Reading the interface of a minibinder against orange carotenoid protein

The most distinctive residue of this site on orange carotenoid protein is an arginine, which puts a positive charge right beside a hydrophobic helical patch. Acidic residues flank the patch, and a proline-rich loop runs nearby. The binder is a 70-residue miniprotein that meets this surface with two helices.

Target sequence: MTQYTQSPPAEYAELFRNLSIDNQLAVLWYVYIKIGGSTRPGDPEGTAPDTSDELFNKVKGKSHEEQLQIMRDLLTPSSTDIRREYDSLSNNTKLAFWYRLAQGMENSTIVPVPSDYQLSAQAKELLSRLEPIDFELQYVFLRDALLAGY

Starting binder: PTLADVVRFARGLRRLIAFFQRRLARIRSPERLAIAADIYADIIEMQVERFVRLVDRYLREREREGGRER

In silico complex, binder last:
């Protein structure tokens, strides 16, 4: 009998933080779009527009190139105006912000991860470990990766 | 936003909660139940905050449409 059918998500956050920034963005996209789709049933975001998200609307108004740089800046220590606004958000609002970004990537409102981006072996391994675990553990991974490693 | 947007969001919240209820019914492990409760609380709080902002913008728009200043 093995005890590793469900690996701890905190370990996965460290693997994530060791990836290049662009591979981190690709993993986030995969988790929200390709392997984290279990949040779709009953998701209020998918059924109702929400135009009240001030920071998201600022990012939405930027070019795709600017959006990509903003997302990189949010995963690294930086001192941009957007970064300072993001840092002022509560933890729940930060997670909601990344959720909105990932949803925007589906319809190109937000720059999608290029389909030809080549993931490192380490990123592919992390995704293969994340895909089969329960939705709740995938969400813990997202929370740990976006909030704890900063 | 319109009243229809507010109602749609509220109905989506109901469906999200029903989804969480179904998942809770499947969890046998006390450790996994604690994790799920923590995560569902986070997600619900996030969506409630978004719902409150939506309602606030709807009410502000009704005040502007319903008359002048004051």
């Amino acid at each position: 009998m093995t005890q590793y059918t469900q690996s701890p998500p905190a370990e996965y956050a460290e693997l994530f933080r060791n990836l290049s920034i662009d591979n981190q963005l690709a993993v986030l996209w995969y988790v929200y779009i390709k392997i984290g789709g279990s949040t779709r049933p009953g998701d209020p975001e998918g059924t109702a527009p929400d135009t009240s998200d001030e920071l998201f609307n600022k990012v939405k108004g930027k070019s795709h190139e600017e959006q990509l740089q903003i997302m990189r800046d949010l995963l690294t220590p930086s001192s941009t105006d957007i970064r300072r606004e993001y840092d002022s958000l509560s933890n729940n609002t930060k997670l909601a912000f990344w959720y909105r970004l990932a949803q925007g990537m589906e319809n190109s409102t937000i720059v999608p991860v290029p389909s030809d981006y080549q993931l490192s072996a380490q990123a592919k391994e992390l995704l293969s470990r994340l895909e089969p675990i329960d939705f709740e553990l995938q969400y813990v991974f997202l929370r740990d990766a976006l909030l704890a490693g900063y | 936003p319109t009243l229809a947007d507010v109602v749609r969001f509220a109905r989506g919240l109901r469906r999200l909660i029903a989804f969480f209820q179904r998942r809770l019914a499947r969890i046998r492990s006390p450790e996994r139940l604690a994790i799920a409760a923590d995560i569902y609380a986070d997600i619900i709080e996030m969506q409630v905050e978004r719902f409150v902002r939506l309602v606030d913008r709807y009410l502000r728009e009704r005040e502007r449409e319903g008359g002048r200043e004051r």

All structures and outcomes here are computed predictions, untested by experiment. Each variant is built on the best design so far, called the parent, and compared with it.

Take I39L first. In the binder's second helix, I39 rests against target Y139 and V140 in the hydrophobic patch. Once I39L is made, the predicted interaction is weakened, and the binder has no reliable placement. Leucine is just as large and greasy, so the likely issue is shape, with the branch moved away from the backbone.

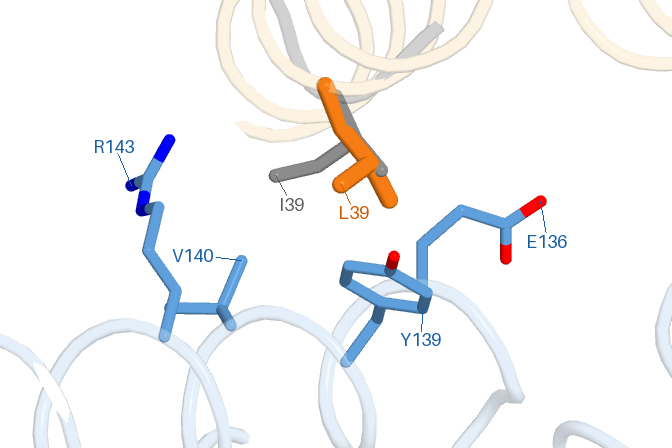
I39L near target Y139 and V140, with the old side chain gray, the new one orange and target residues blue. The close-ups each come from a single predicted structure, whose polar contacts are dashed; the text goes by what most predictions agree on, which may be fewer bonds.

I39M puts an unbranched chain against the same two target residues. With this mutation, the complex is expected to form far less readily. Again no trustworthy pose emerges, but the two variants together suggest that the position prefers a compact, beta-branched side chain.

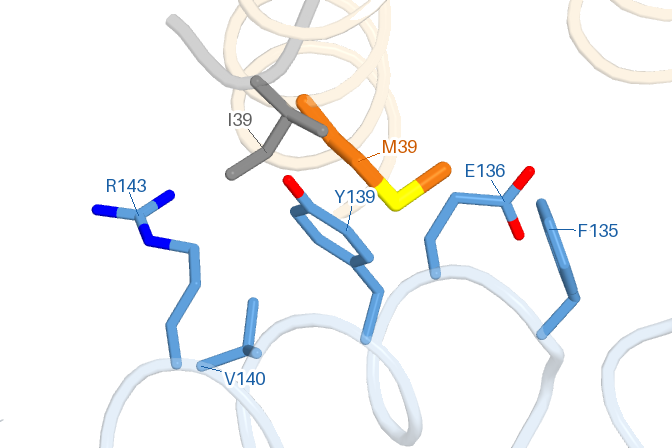
I39M near target E136, Y139 and V140.

R23L changes a first-helix arginine that lies against target F135 and forms a salt bridge with target E136. This variant is predicted to lose a great deal of affinity. Its pose is uncertain, though leucine cannot pair with a carboxylate, which is a plausible cause.

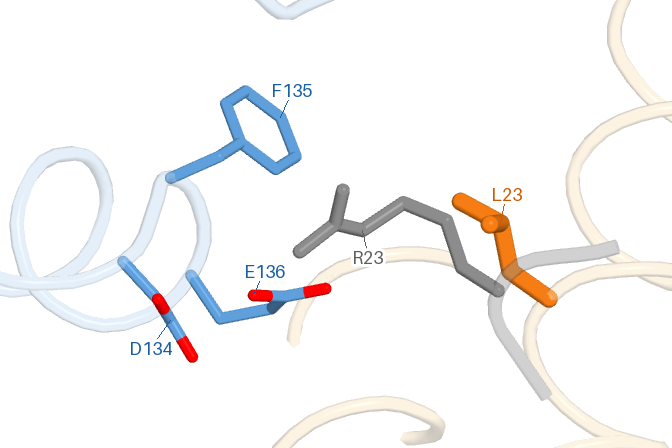
R23L beside target D134, F135 and E136.

D42I replaces a second-helix aspartate paired with R143, the target's arginine beside the patch. Once it is made, the modelled interaction is undermined. There is no dependable structure to inspect, but R143 presumably misses its polar partner. The starting design remains the parent.

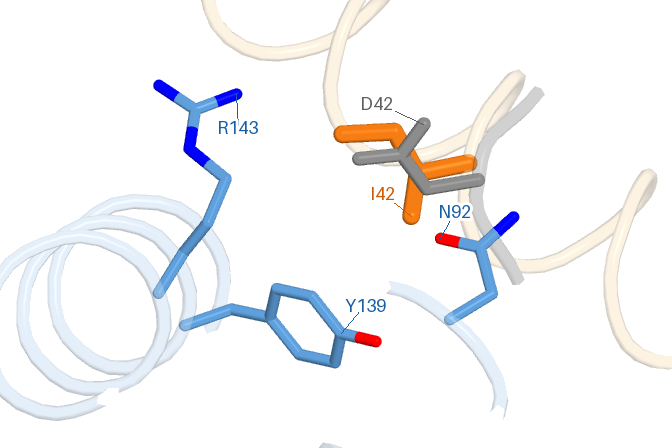
D42I among target N92, Y139 and R143.

M46Y, one turn along, changes a methionine touching target L95 and A96. If the binder takes this mutation, the complex is predicted to form more readily, and M46Y is carried forward. The tyrosine lies against target N92 and A96 and hydrogen bonds to target D50, so a ring with a polar tip seems to suit this partly polar surface. Elsewhere, binder D5 gains a hydrogen bond to target T47, and binder L16 leaves target P44.

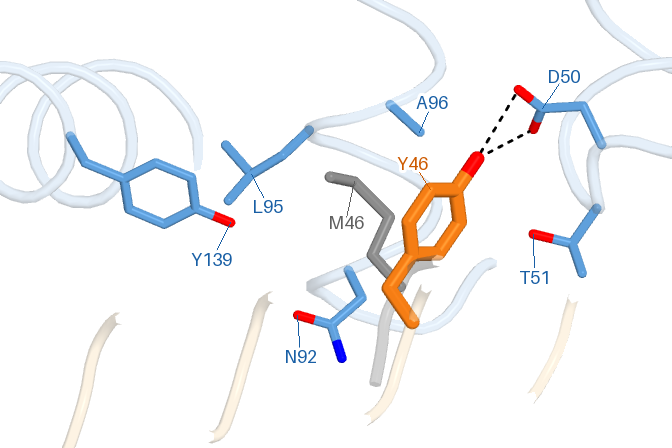
M46Y among target D50, N92, L95 and A96.

D42Q returns to the aspartate, which in this parent has a backbone hydrogen bond with target N92 as well as its salt bridge. The variant is expected to keep roughly the parent's affinity, and D42 stays. Glutamine preserves the backbone bond and both touches and hydrogen bonds to target R143, while binder Y46 reaches target T93. Set beside D42I, this suggests that polarity matters here more than a full charge.

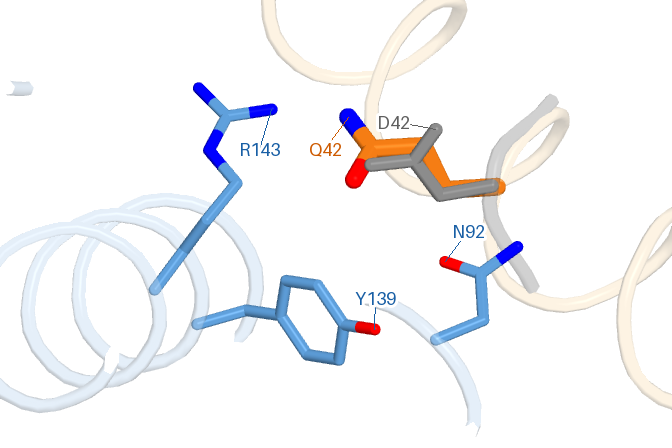
D42Q among target N92, Y139 and R143.

L16M alters a first-helix leucine resting on target P41. With it in place, the predicted interaction is essentially preserved, and the parent stands. Methionine touches target T39 instead, and binder D5 loses its bond to target T47. Apparently this edge of the interface tolerates some rearrangement.

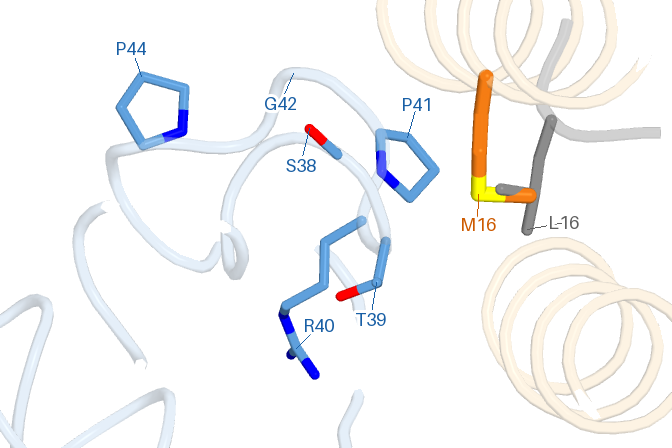
L16M along target T39, P41 and P44.

R50F removes a second-helix arginine that forms a salt bridge with target D43. After this change, the complex is predicted to form far less readily, so R50 stays. The binder adopts a different pose, with the phenylalanine on target L25 and L28. Losing a charged anchor on the acidic loop while exposing a greasy ring may favor that shift.

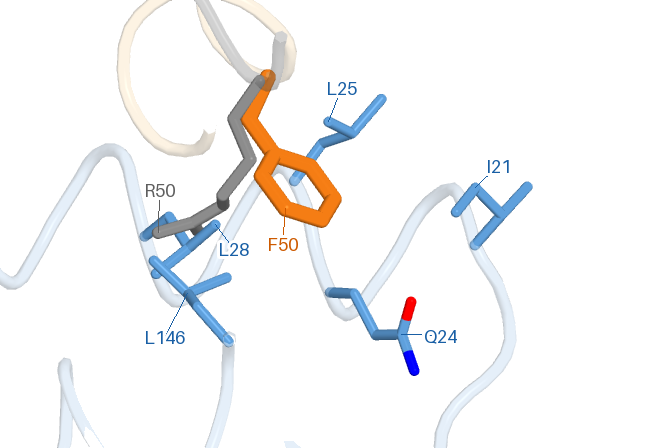
R50F near target L25 and L28, with the parent overlaid on the variant's pose.

I39V/R57E changes two second-helix residues, I39 on target Y139 and V140, and R57 on target P49. The variant is predicted to gain affinity and becomes the parent. V39 sits against target E136 and Y139, E57 still touches P49, and binder D42 gains contact with Y139. Valine fits the proposed preference for beta-branching, but neither mutation is tested alone, so the credit belongs to the pair.

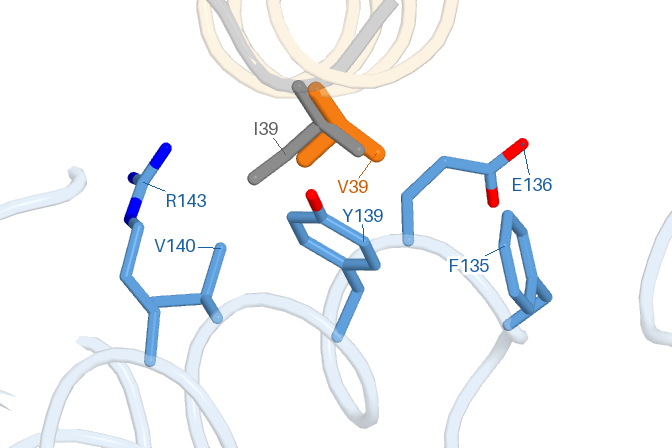
I39V near target E136, Y139 and V140.

E31T changes a second-helix glutamate with no lasting target contact. Once it is made, the computed interaction is about the same, and the mutation is not kept. Threonine finds no steady partner either, which probably explains the indifference.

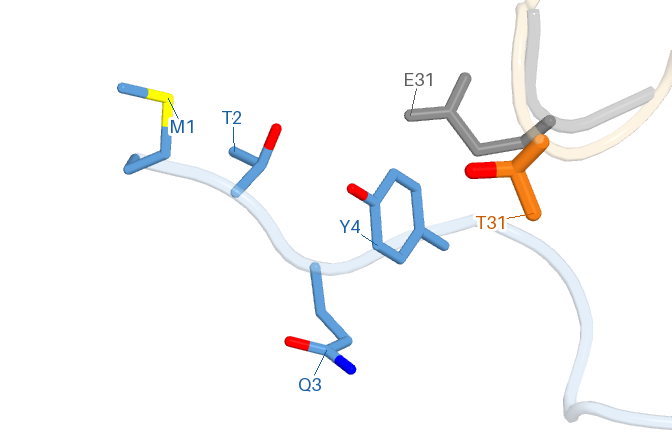
E31T with target M1, T2, Q3 and Y4.

I35R/D38E alters second-helix residues I35, which leans on target L137, and D38, which pairs with target R143. With both mutations, the complex is expected to form less readily, and the parent stands. R35 touches target L137 and V140 and E38 keeps the salt bridge, but binder R32 loses contact with L137, as does binder R53 with target T51. A charge on the hydrophobic patch or the longer acid could be responsible.

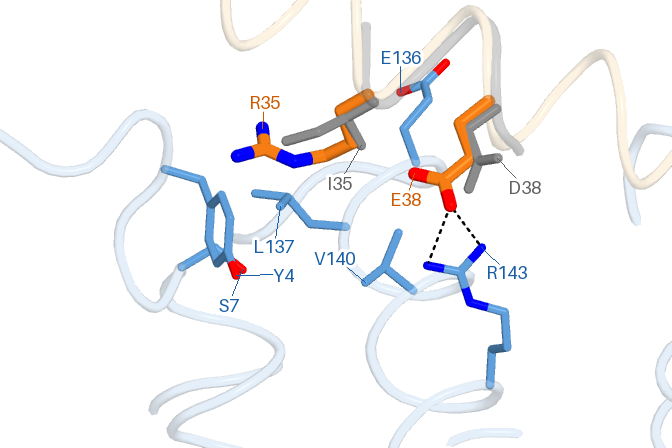
I35R/D38E near target L137, V140 and R143.

R15L takes away a first-helix salt bridge to target E45. The variant is predicted to hold about the parent's affinity and is not carried forward. Leucine makes no steady contact, while binder Y46 settles against target D50. That salt bridge seems dispensable, as solvent-exposed ones often are.

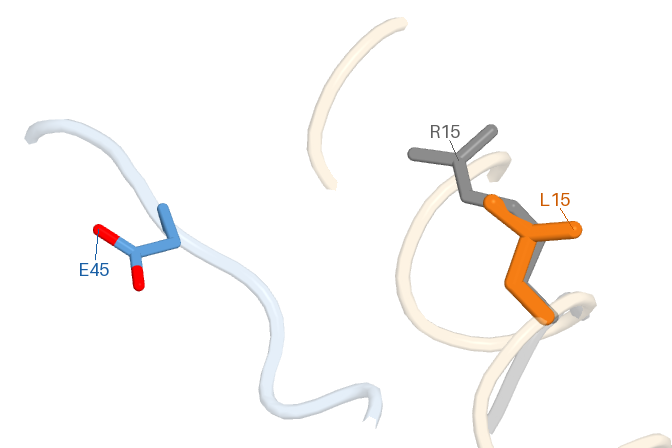
R15L beside target E45.

F20Y/A36L changes first-helix F20, on target P41, and second-helix A36, which only grazes target E136. Once both are made, the predicted interaction is weakened, and neither is kept. Y20 stays on P41 and L36 presses on E136, while binder R50 gains target A48 and binder R32 loses target L137. Greasy bulk beside a carboxylate may be unwelcome, though the added hydroxyl could also be the cause.

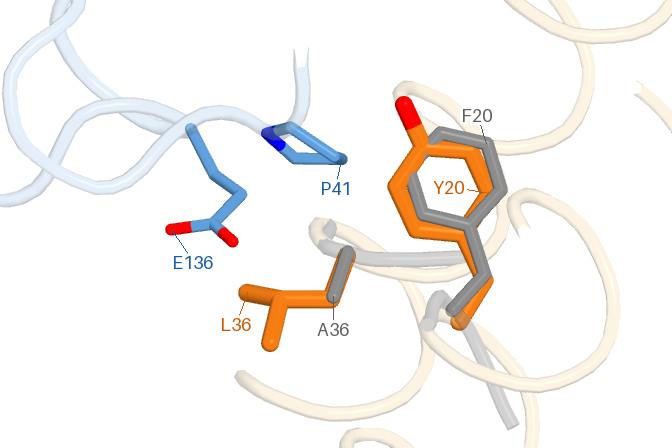
F20Y/A36L with target P41 and E136.

F9N swaps out a first-helix ring lying on target P44 and A48. If the binder takes it, the complex is expected to form about as readily, so F9 stays. Asparagine hydrogen bonds to the backbone of target E45, and binder R50 picks up A48, which together may offset the lost packing.

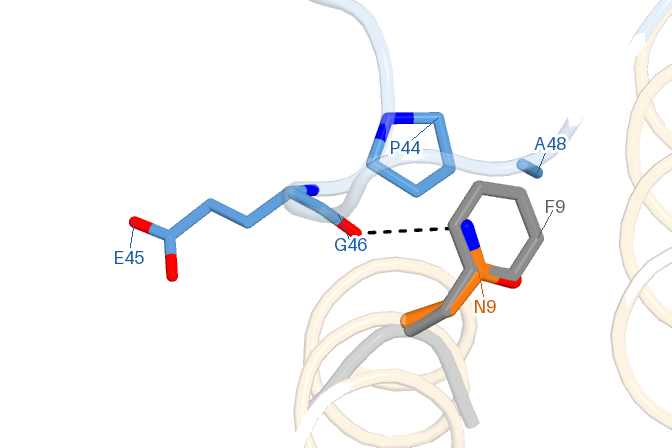
F9N along target P44, E45 and A48.

E57W replaces the second-helix glutamate touching target P49. The variant keeps roughly the parent's predicted affinity and is set aside. Tryptophan touches the same proline, so its extra surface appears to find little use.

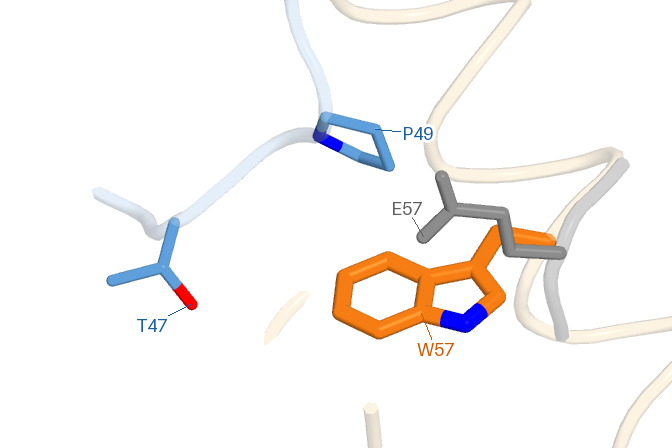
E57W near target T47 and P49.

R53L changes a second-helix arginine lying against target T51. Once it is made, the modelled interaction is strengthened, and the mutation is kept. Leucine sits on target P49 and D50. Binder D42 now also presses on target N92, and binder Y46 on target D50 and T93. A compact nonpolar side chain probably suits the proline and lets the helix seat more closely.

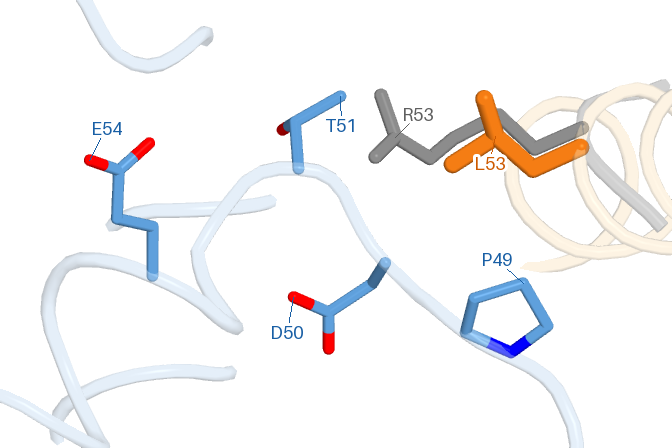
R53L beside target P49, D50 and T51.

The best design overall is I39V/M46Y/R53L/R57E, which ranks far above the start in the predictions.

Final binder: PTLADVVRFARGLRRLIAFFQRRLARIRSPERLAIAADVYADIIEYQVERFVLLVDEYLREREREGGRER

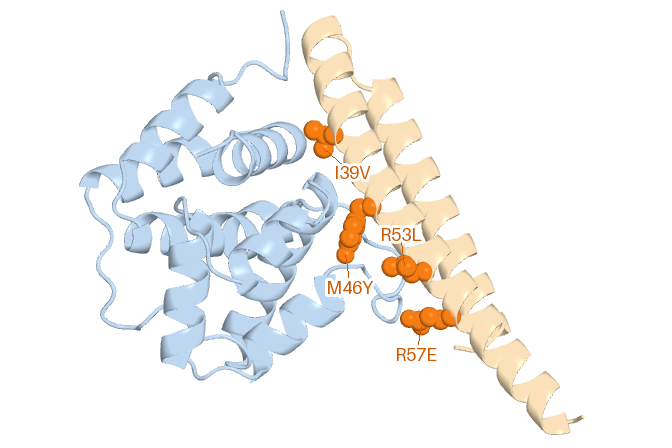
The final complex, with the target pale blue, the binder pale orange and the I39V/M46Y/R53L/R57E side chains as orange spheres.

For this target, the predictions favor an interface carried mainly by the binder's second helix. They prefer a beta-branched residue at 39 against target Y139, tyrosine at 46 between target D50 and N92, and leucine at 53 on target P49. Position 42 does best with a polar partner for target R143, either aspartate or glutamine. Arginine is favored at 23, facing target E136, and at 50, facing the acidic loop.

The predictions disfavor leucine or methionine at binder position 39, the hydrophobic replacements tried at 23, 42 and 50, and the pairs I35R/D38E and F20Y/A36L. Binder positions 9, 15, 16, 31 and 57 look more forgiving, at least for the mutations tried.